Q: The target is an FAD-binding FR-type domain-containing protein from Candidatus Levybacteria: MRLVLIDKKSEQRNISTFIFKPEKKIKWTSGQYLIYSLPHQKNDLRGKQRFFTISSAPHQNYPSITTRIEKKPSSFKTALNKLKVGEEIFVKGPDGDFILDKKSKINIFIAGGIGITPFIAILRDLVFKKMKNEVLLLYANKNNNILFKKELDKISKKNKNIQIKYFIGSAKIDKNVLKRVIKKNIDIFISGPDPMVAKMEETVKKLGVKEENIKLDYFSGYKNI

The starting binder is a 63-residue minibinder: MVHEKKIFNKLAKAIYKYKQNGKKPTPEFIEEIEKIKKEMLEAGGTEEEFLELLLMAVNGYNQ

In silico complex, binder last:
Amino acid sequence: MRLVLIDKKSEQRNISTFIFKPEKKIKWTSGQYLIYSLPHQKNDLRGKQRFFTISSAPHQNYPSITTRIEKKPSSFKTALNKLKVGEEIFVKGPDGDFILDKKSKINIFIAGGIGITPFIAILRDLVFKKMKNEVLLLYANKNNNILFKKELDKISKKNKNIQIKYFIGSAKIDKNVLKRVIKKNIDIFISGPDPMVAKMEETVKKLGVKEENIKLDYFSGYKNI
Amino acid sequence: MVHEKKIFNKLAKAIYKYKQNGKKPTPEFIEEIEKIKKEMLEAGGTEEEFLELLLMAVNGYNQ
């Protein structure tokens, strides 16, 4: 399926949101991804396609990518960043099971850096639908440049069922933090760099969370938050 | 139907453990990779598609 780039927003230094108009209406569930390929990209069999979380909620109508474009980006991100308004990209999906279960009473979202993208989509959707699922977001960042902070703070202020705790620099999401928030009938969602996802999964399992109640989203290629 | 990112997340987890274990291709690691491959093939994926996902996990070419 073709998408046309209609807008590009700078969210922070080296973080941009790309907004696409699909040629046919796409129905997705918040937390899902699309598989992107560029029409003129000639690569070997390694890494021609990329998964990107749909950072927009379904009611916003246009799927978006929010990603970090480093000083020395990959060939794919270089091509994505050169894409002009009116130019095309190709997608497969939507797909993915990193989605909110309606039966879940308490949801713990653990985000590291750019791993916030599925969670901002889910939270935008919850707020729009006026859903009362309980959410605690534990959001780790390297420094005070917290992606989506203003929007997240507004969401939490207006919605008593959504609480957010920020962990910055040396302040870590550790066993003691997690022990205080783990309760019966919880689902845990973990999204971020591979080291963070692996560490958080290990920790919550040691605290007695069953594997069936843990959802993971690996943002490979990021060394740290 | 193949859920490519589900397969990718399993590969990313296995590859992370492999790298932490000094990049030793133990029998347990090989069995885990073959199990993930079998899951993908049974869902209708190809060996070429599986190799692409494996290389993405090894090289970190996700998002």

Where do they meet?

A: The binder's first helix runs from the target's Tyr33 and Phe51, past Asp217 and Tyr218, to the helix bearing Pro195 and Glu201. Its third helix and C-terminal tail lie near the target's Arg50, Phe51 and Ser220. All structures and outcomes here are computed predictions, untested by experiment.

Q: What does E4S+Q63R do?

A: It is predicted to diminish binding greatly. In the binder's first helix, Ser4 gives up glutamate's contact with target Ile35 and salt bridge to Lys92. At the tail's end, Arg63 pairs with target Asp217 but loses glutamine's hydrogen bonds to Thr53, probably a poor trade. The starting design remains the parent sequence, the one each mutant is built from and compared with.

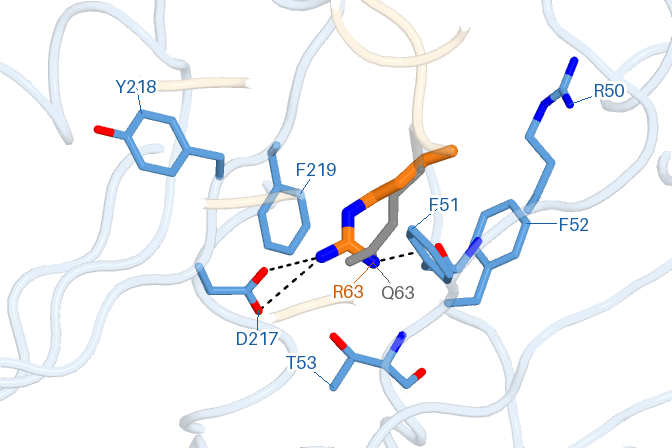
Q63R near target Phe52, Thr53 and Asp217, with the old side chain gray, the new one orange and target residues blue. Dashes in these pictures mark polar contacts in a single prediction; some don't hold up in repeat predictions, and the text doesn't count them.

Q: And K13R+Y16L+Q63V?

A: Predicted binding diminishes, so the parent stays. Arg13 keeps the salt bridge to target Glu201 but leaves Tyr218, and the smaller Leu16 no longer reaches target Ala198. Val63, whose side chain cannot hydrogen-bond, moves from target Thr53 toward Gly221 and Tyr222. Any of these losses could contribute.

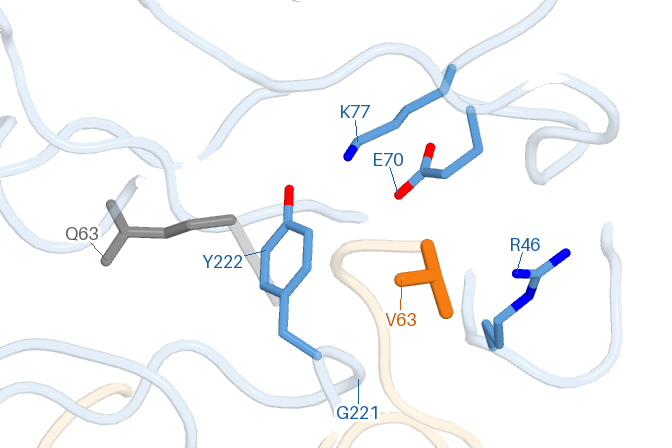
Q63V near target Gly221 and Tyr222, with the old binder laid onto the new pose.

Q: How does V2D+M56V+Q63R fare?

A: A large drop in binding is predicted, and the mutant is dropped. Its placement is too uncertain to read contacts from. It replaces Met56, which rests on target Phe51, and again Gln63, while Asp2 may bring an unwelcome charge near target Asp95.

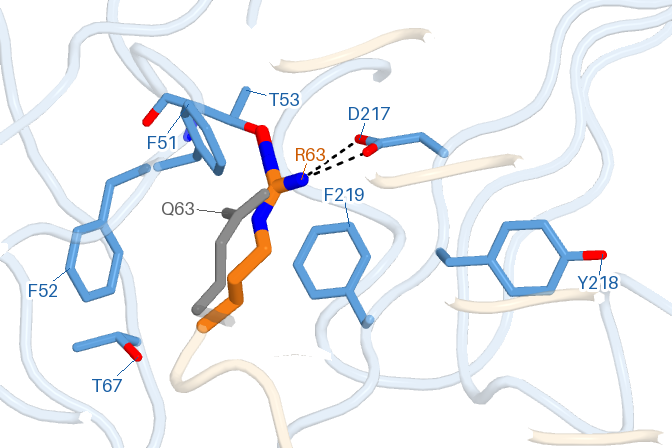
Q63R with target Phe51, Phe52, Thr53 and Phe219.

Q: What about A12M+Y16V+N62Y?

A: These changes are predicted to diminish binding sharply and are discarded. No reliable binding mode emerges. In the parent, Ala12 lies against target Tyr218, Tyr16 covers Pro195, and Asn62 hydrogen-bonds to the target backbone. Crowding at 12 and 62 or lost coverage at 16 is plausible.

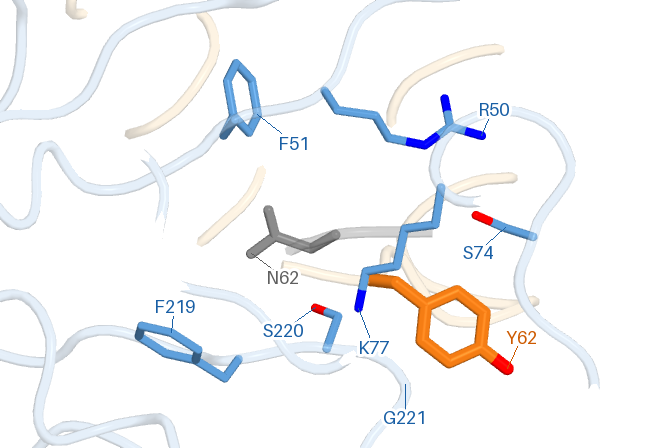
N62Y with target Arg50, Phe51 and Ser220.

Q: What happens with K17Y+E52Q?

A: The pair is predicted to boost binding and gives the new parent sequence. Lys17 has no lasting contact, whereas tyrosine lays its ring on target Ala198, extending the first helix's footprint. Gln52, in the third helix, shows no stable contact here, so the ring is the likelier cause, though it is not isolated.

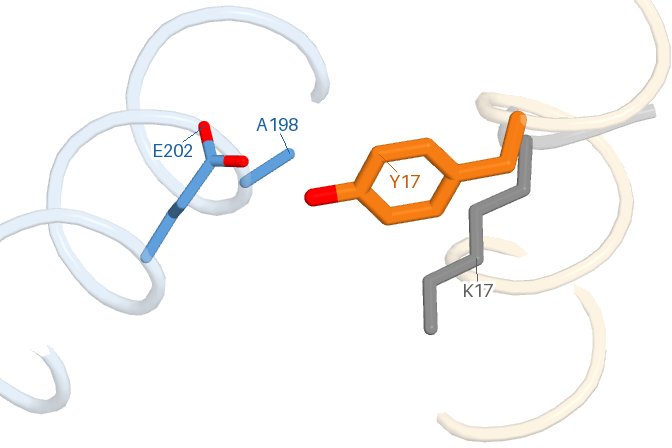
K17Y with target Ala198 and Glu202.

Q: And H3D+Y61I+N62E?

A: Binding gets a predicted boost, and all three changes carry forward. Near the N-terminus, Asp3 hydrogen-bonds to target Tyr33 in place of histidine's partner Asp95, despite the acidic surroundings. In the tail, Ile61 meets target Phe51, where tyrosine leans on Arg46 and Arg50. Glu62 gives up asparagine's bond to the target's Tyr218 backbone but adds a salt bridge to Arg46 and hydrogen bonds to Ser74 and Lys77. The tail seems better seated.

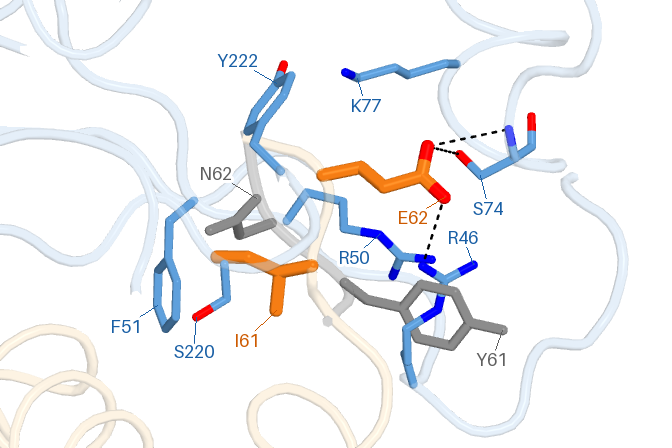
N62E and Y61I with target Arg46, Phe51, Ser74 and Lys77.

Q: What does Y16R+Y17L+N59H do?

A: It greatly diminishes predicted binding, leaving the parent in place. Arg16 pairs with target Asp194 but abandons Pro195 and Ala198, and Leu17 loses tyrosine's hold on Ala198 and Glu202. The binder's Asn9 and Ala12 also lose contacts at target Tyr218, suggesting that the helix loosens. His59, in the third helix, keeps touching target Arg46 and adds Leu45.

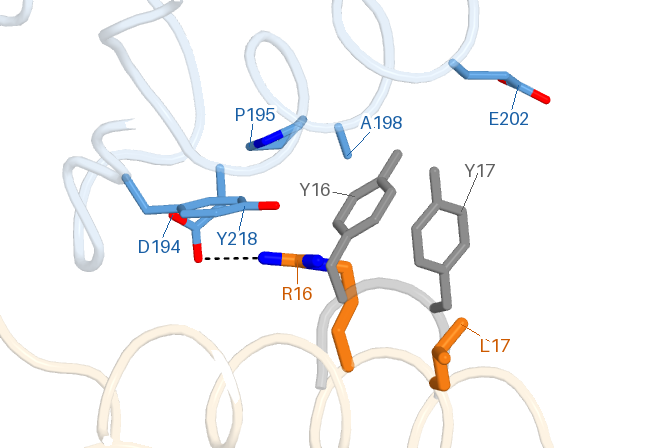
Y16R and Y17L with target Asp194, Pro195, Ala198 and Glu202.

Q: How about D3Q+K6R?

A: The prediction is much diminished binding, so neither change is kept. Gln3 loses the hydrogen bond to target Tyr33, and the binder's Glu4 slips off target Ile35. Arg6 forms a salt bridge with target Asp97, which lysine only grazes, but that apparently cannot compensate.

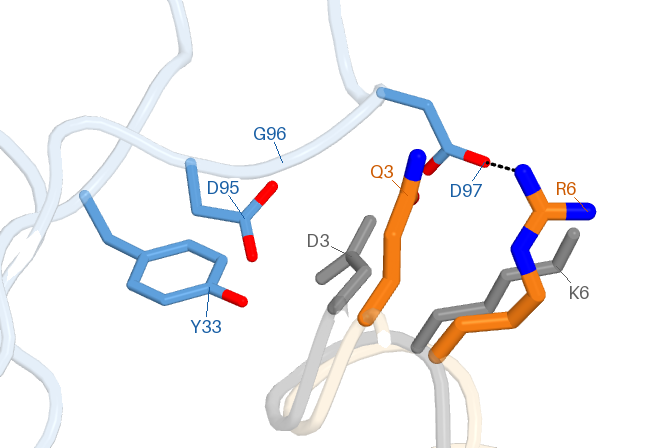
D3Q and K6R with target Tyr33, Asp95 and Asp97.

Q: And Q52E+E62K?

A: Predicted binding is essentially unchanged, and the parent stands. Glu52 loses the hydrogen bond that glutamine now makes to the target's Gly47 backbone. Lys62 swaps target Arg46 for Glu70 as its salt-bridge partner. With both charges available nearby, this tail position seems able to use either.

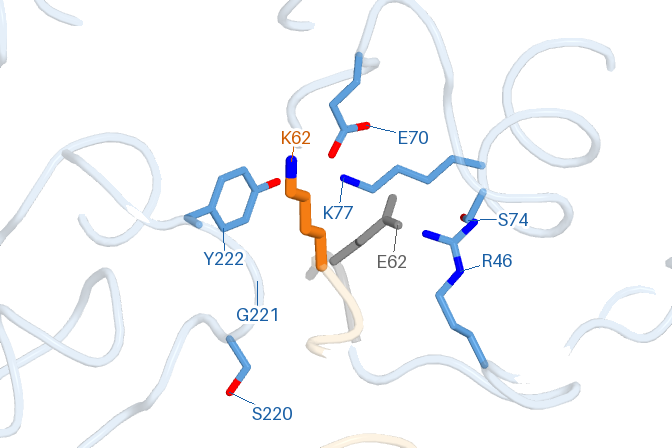
E62K with target Arg46, Glu70 and Lys77.

Q: What comes of F8L+M56I?

A: Binding is expected to stay about level, so the parent is retained. Leu8, in the first helix, still touches target Phe51 but not Ser220. Ile56, in the third, keeps target Arg46 but not Phe51. New tail contacts with target Ser220 and Gly221 may offset these losses.

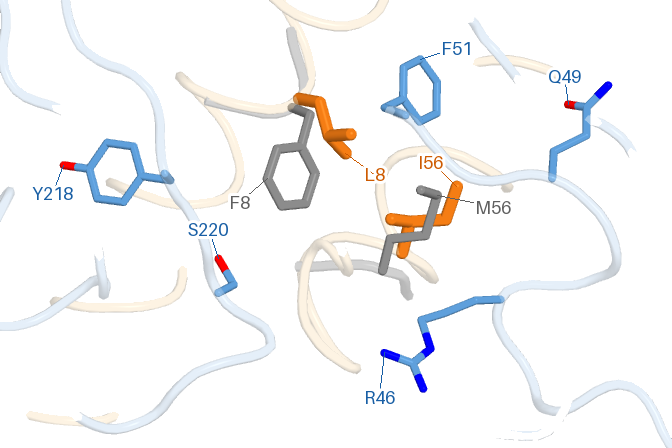
M56I and F8L with target Arg46, Phe51 and Ser220.

Q: What about V2A+A12R+I61V?

A: This mutant is predicted to diminish binding steeply and is set aside. Position 2 only brushes target Asp95 either way. Arg12 reaches target Asp194 but may crowd the spot beside Tyr218 where alanine fits. The shorter Val61 shifts to target Arg50, losing Phe51 and the backbone bond with Ser220.

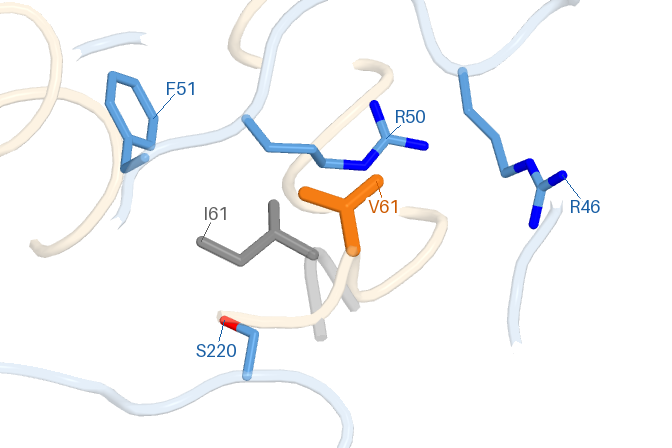
I61V with target Arg50, Phe51 and Ser220.

Q: And M1Q+Q52N+N59I?

A: No real change in binding is predicted, and the parent stays. Position 1 has no lasting contact before or after. Asn52 loses the bond to target Gly47, and Ile59 leaves target Arg46, so these third-helix contacts appear dispensable.

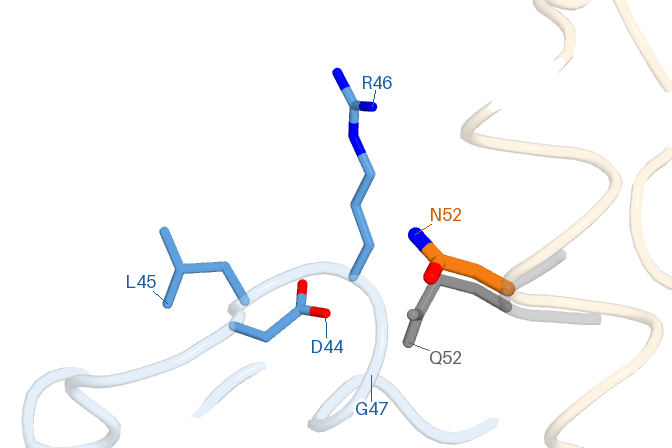
Q52N with target Arg46 and Gly47.

Q: How does K5L+K13N+Y17F do?

A: Predicted binding is severely diminished, and the mutant is rejected. Its position on the target is unresolved. The changes remove the groups behind the parent's polar links along the first helix: Lys5 to target Asp217, Lys13 to target Glu201, and the Tyr17 hydroxyl to target Glu202. Their combined loss is a likely explanation.

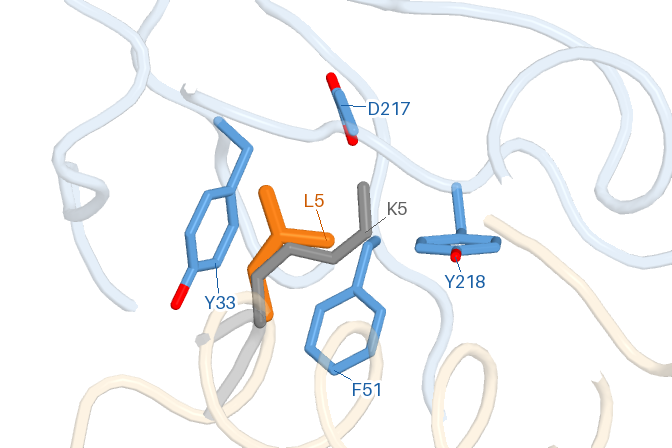
K5L near target Tyr33 and Asp217, with the mutant laid onto the parent's pose.

Q: And D3R+L53V?

A: A large loss of binding is predicted, so the parent stands. Arginine might seem suited to the target's Asp95 and Asp97, yet Arg3 forms no salt bridge and loses the bond to Tyr33, as does the binder's Glu4 backbone. Val53, in the third helix, falls short of target Phe51, which leucine touches. Local fit at position 3 may matter more than charge.

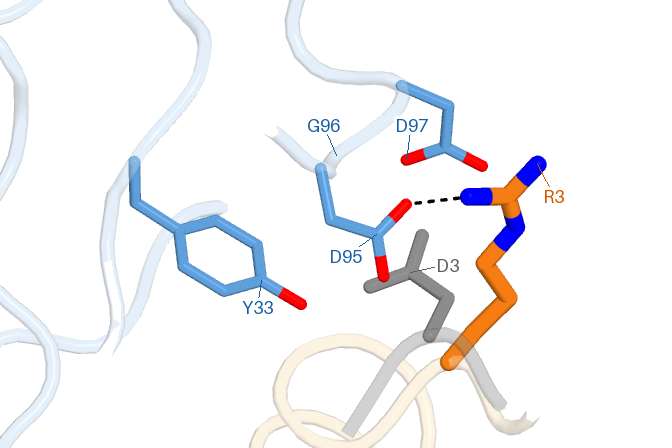
D3R with target Tyr33, Asp95 and Asp97.

Q: What does K5Y+N9V+Y17I do?

A: It is predicted to diminish binding drastically and goes no further. There is no trustworthy pose to inspect. Tyrosine cannot replace the Lys5 salt bridge to target Asp217, valine cannot make the Asn9 hydrogen bonds to the backbone of target Leu216 and Tyr218, and isoleucine lacks the Tyr17 ring and hydroxyl.

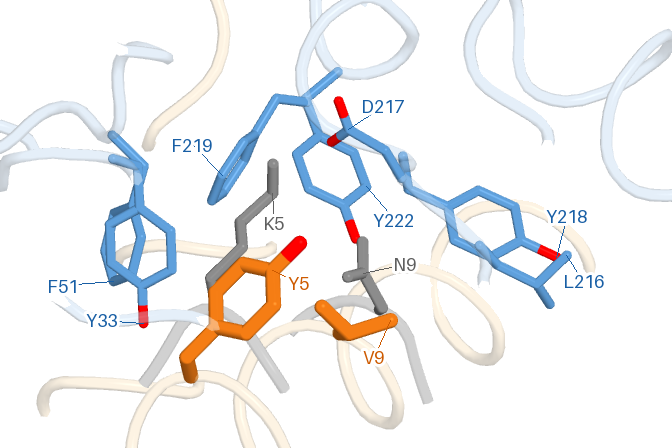
K5Y and N9V with target Leu216, Asp217 and Tyr218.

Q: What about K5R+E62Y?

A: Together they diminish predicted binding, and neither is kept. Arg5 preserves lysine's contacts with target Tyr33, Phe51 and Asp217. Tyr62 lies against target Phe219, Ser220 and Tyr222, giving up glutamate's salt bridge and hydrogen bonds, which makes it the likelier culprit.

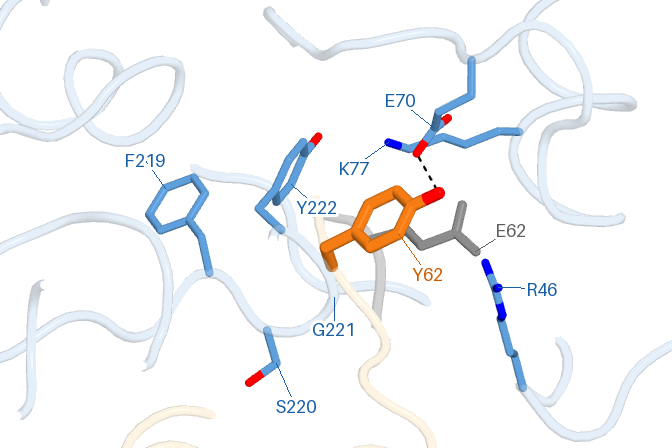
E62Y with target Arg46, Phe219, Ser220 and Tyr222.

Q: And E4M+Q20K+N59Y?

A: The combination is predicted to boost binding and becomes the parent sequence. Met4 loses target Phe51 and the Lys92 salt bridge but keeps Tyr33 and Ile35, the latter a natural partner for a nonpolar side chain. Position 20 stays out of contact, and Tyr59 only skims target Arg46, which asparagine rests on. Elsewhere, the binder's Phe8 gains target Tyr218, Gln52 and Leu55 settle against target Arg46, and Leu53 leaves target Phe51. The contacts single out no one cause.

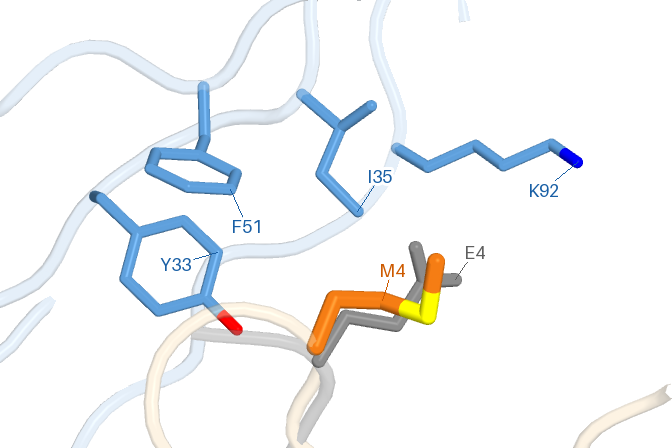
E4M with target Tyr33, Ile35, Phe51 and Lys92.

Q: What happens with K5L+F8I+I61T?

A: Binding is predicted to diminish greatly, so the parent holds. Leu5 still touches target Tyr33 and Phe51 but cannot pair with Asp217. Ile8 loses target Tyr218 and Ser220, while Thr61 leaves Arg50, Phe51 and Ser220, and both now touch Tyr222. The lost salt bridge and rearranged packing probably both contribute.

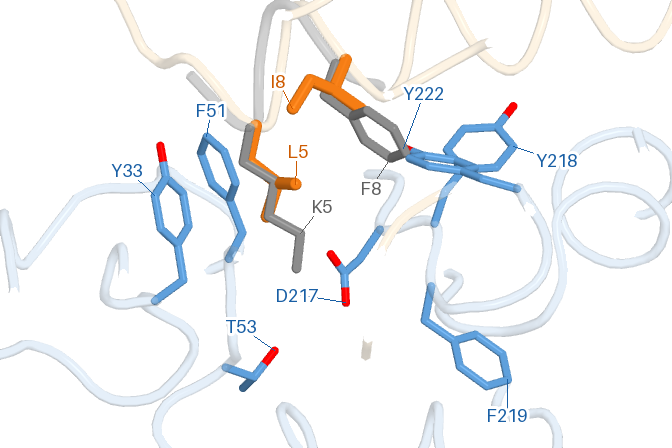
K5L and F8I with target Phe51, Asp217, Tyr218 and Tyr222.

Q: Which design is best overall?

A: The one carrying H3D+E4M+K17Y+Q20K+E52Q+N59Y+Y61I+N62E, predicted to bind far better than the start, with a confidently modelled interface: MVDMKKIFNKLAKAIYYYKKNGKKPTPEFIEEIEKIKKEMLEAGGTEEEFLQLLLMAVYGIEQ

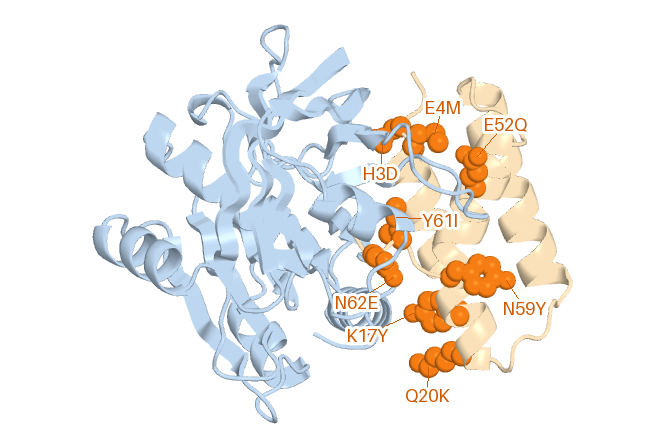
The final complex, with the target pale blue, the binder pale orange and side chains that differ from the start as orange spheres.

Q: What does this target want from a binder?

A: Since changes come in groups, single-position lessons are inferences. Along the first helix, the predictions favor a positive charge at 5 for target Asp217, Asn9 for the target backbone, a small residue at 12 beside target Tyr218, and Lys13 for target Glu201. They also favor tyrosines at 16 and 17 over the target's Pro195 to Glu202 stretch, and a sizeable nonpolar residue at 8 against target Phe51. Near the N-terminus, Asp3 suits target Tyr33 and Met4 suits target Ile35.

In the tail, they favor Ile61 near target Phe51 and Ser220, either charge at 62, and Gln63 hydrogen-bonded to target Thr53. Binder positions 1, 52 and 59 look tolerant.

They argue against removing the charge at 5, enlarging 12, shrinking 61, putting tyrosine at 62 or replacing Gln63. They also disfavor adding arginine merely because a target aspartate is close: at 6, 12, 16 and 63 it forms a salt bridge, yet those mutants all have much weaker predicted binding.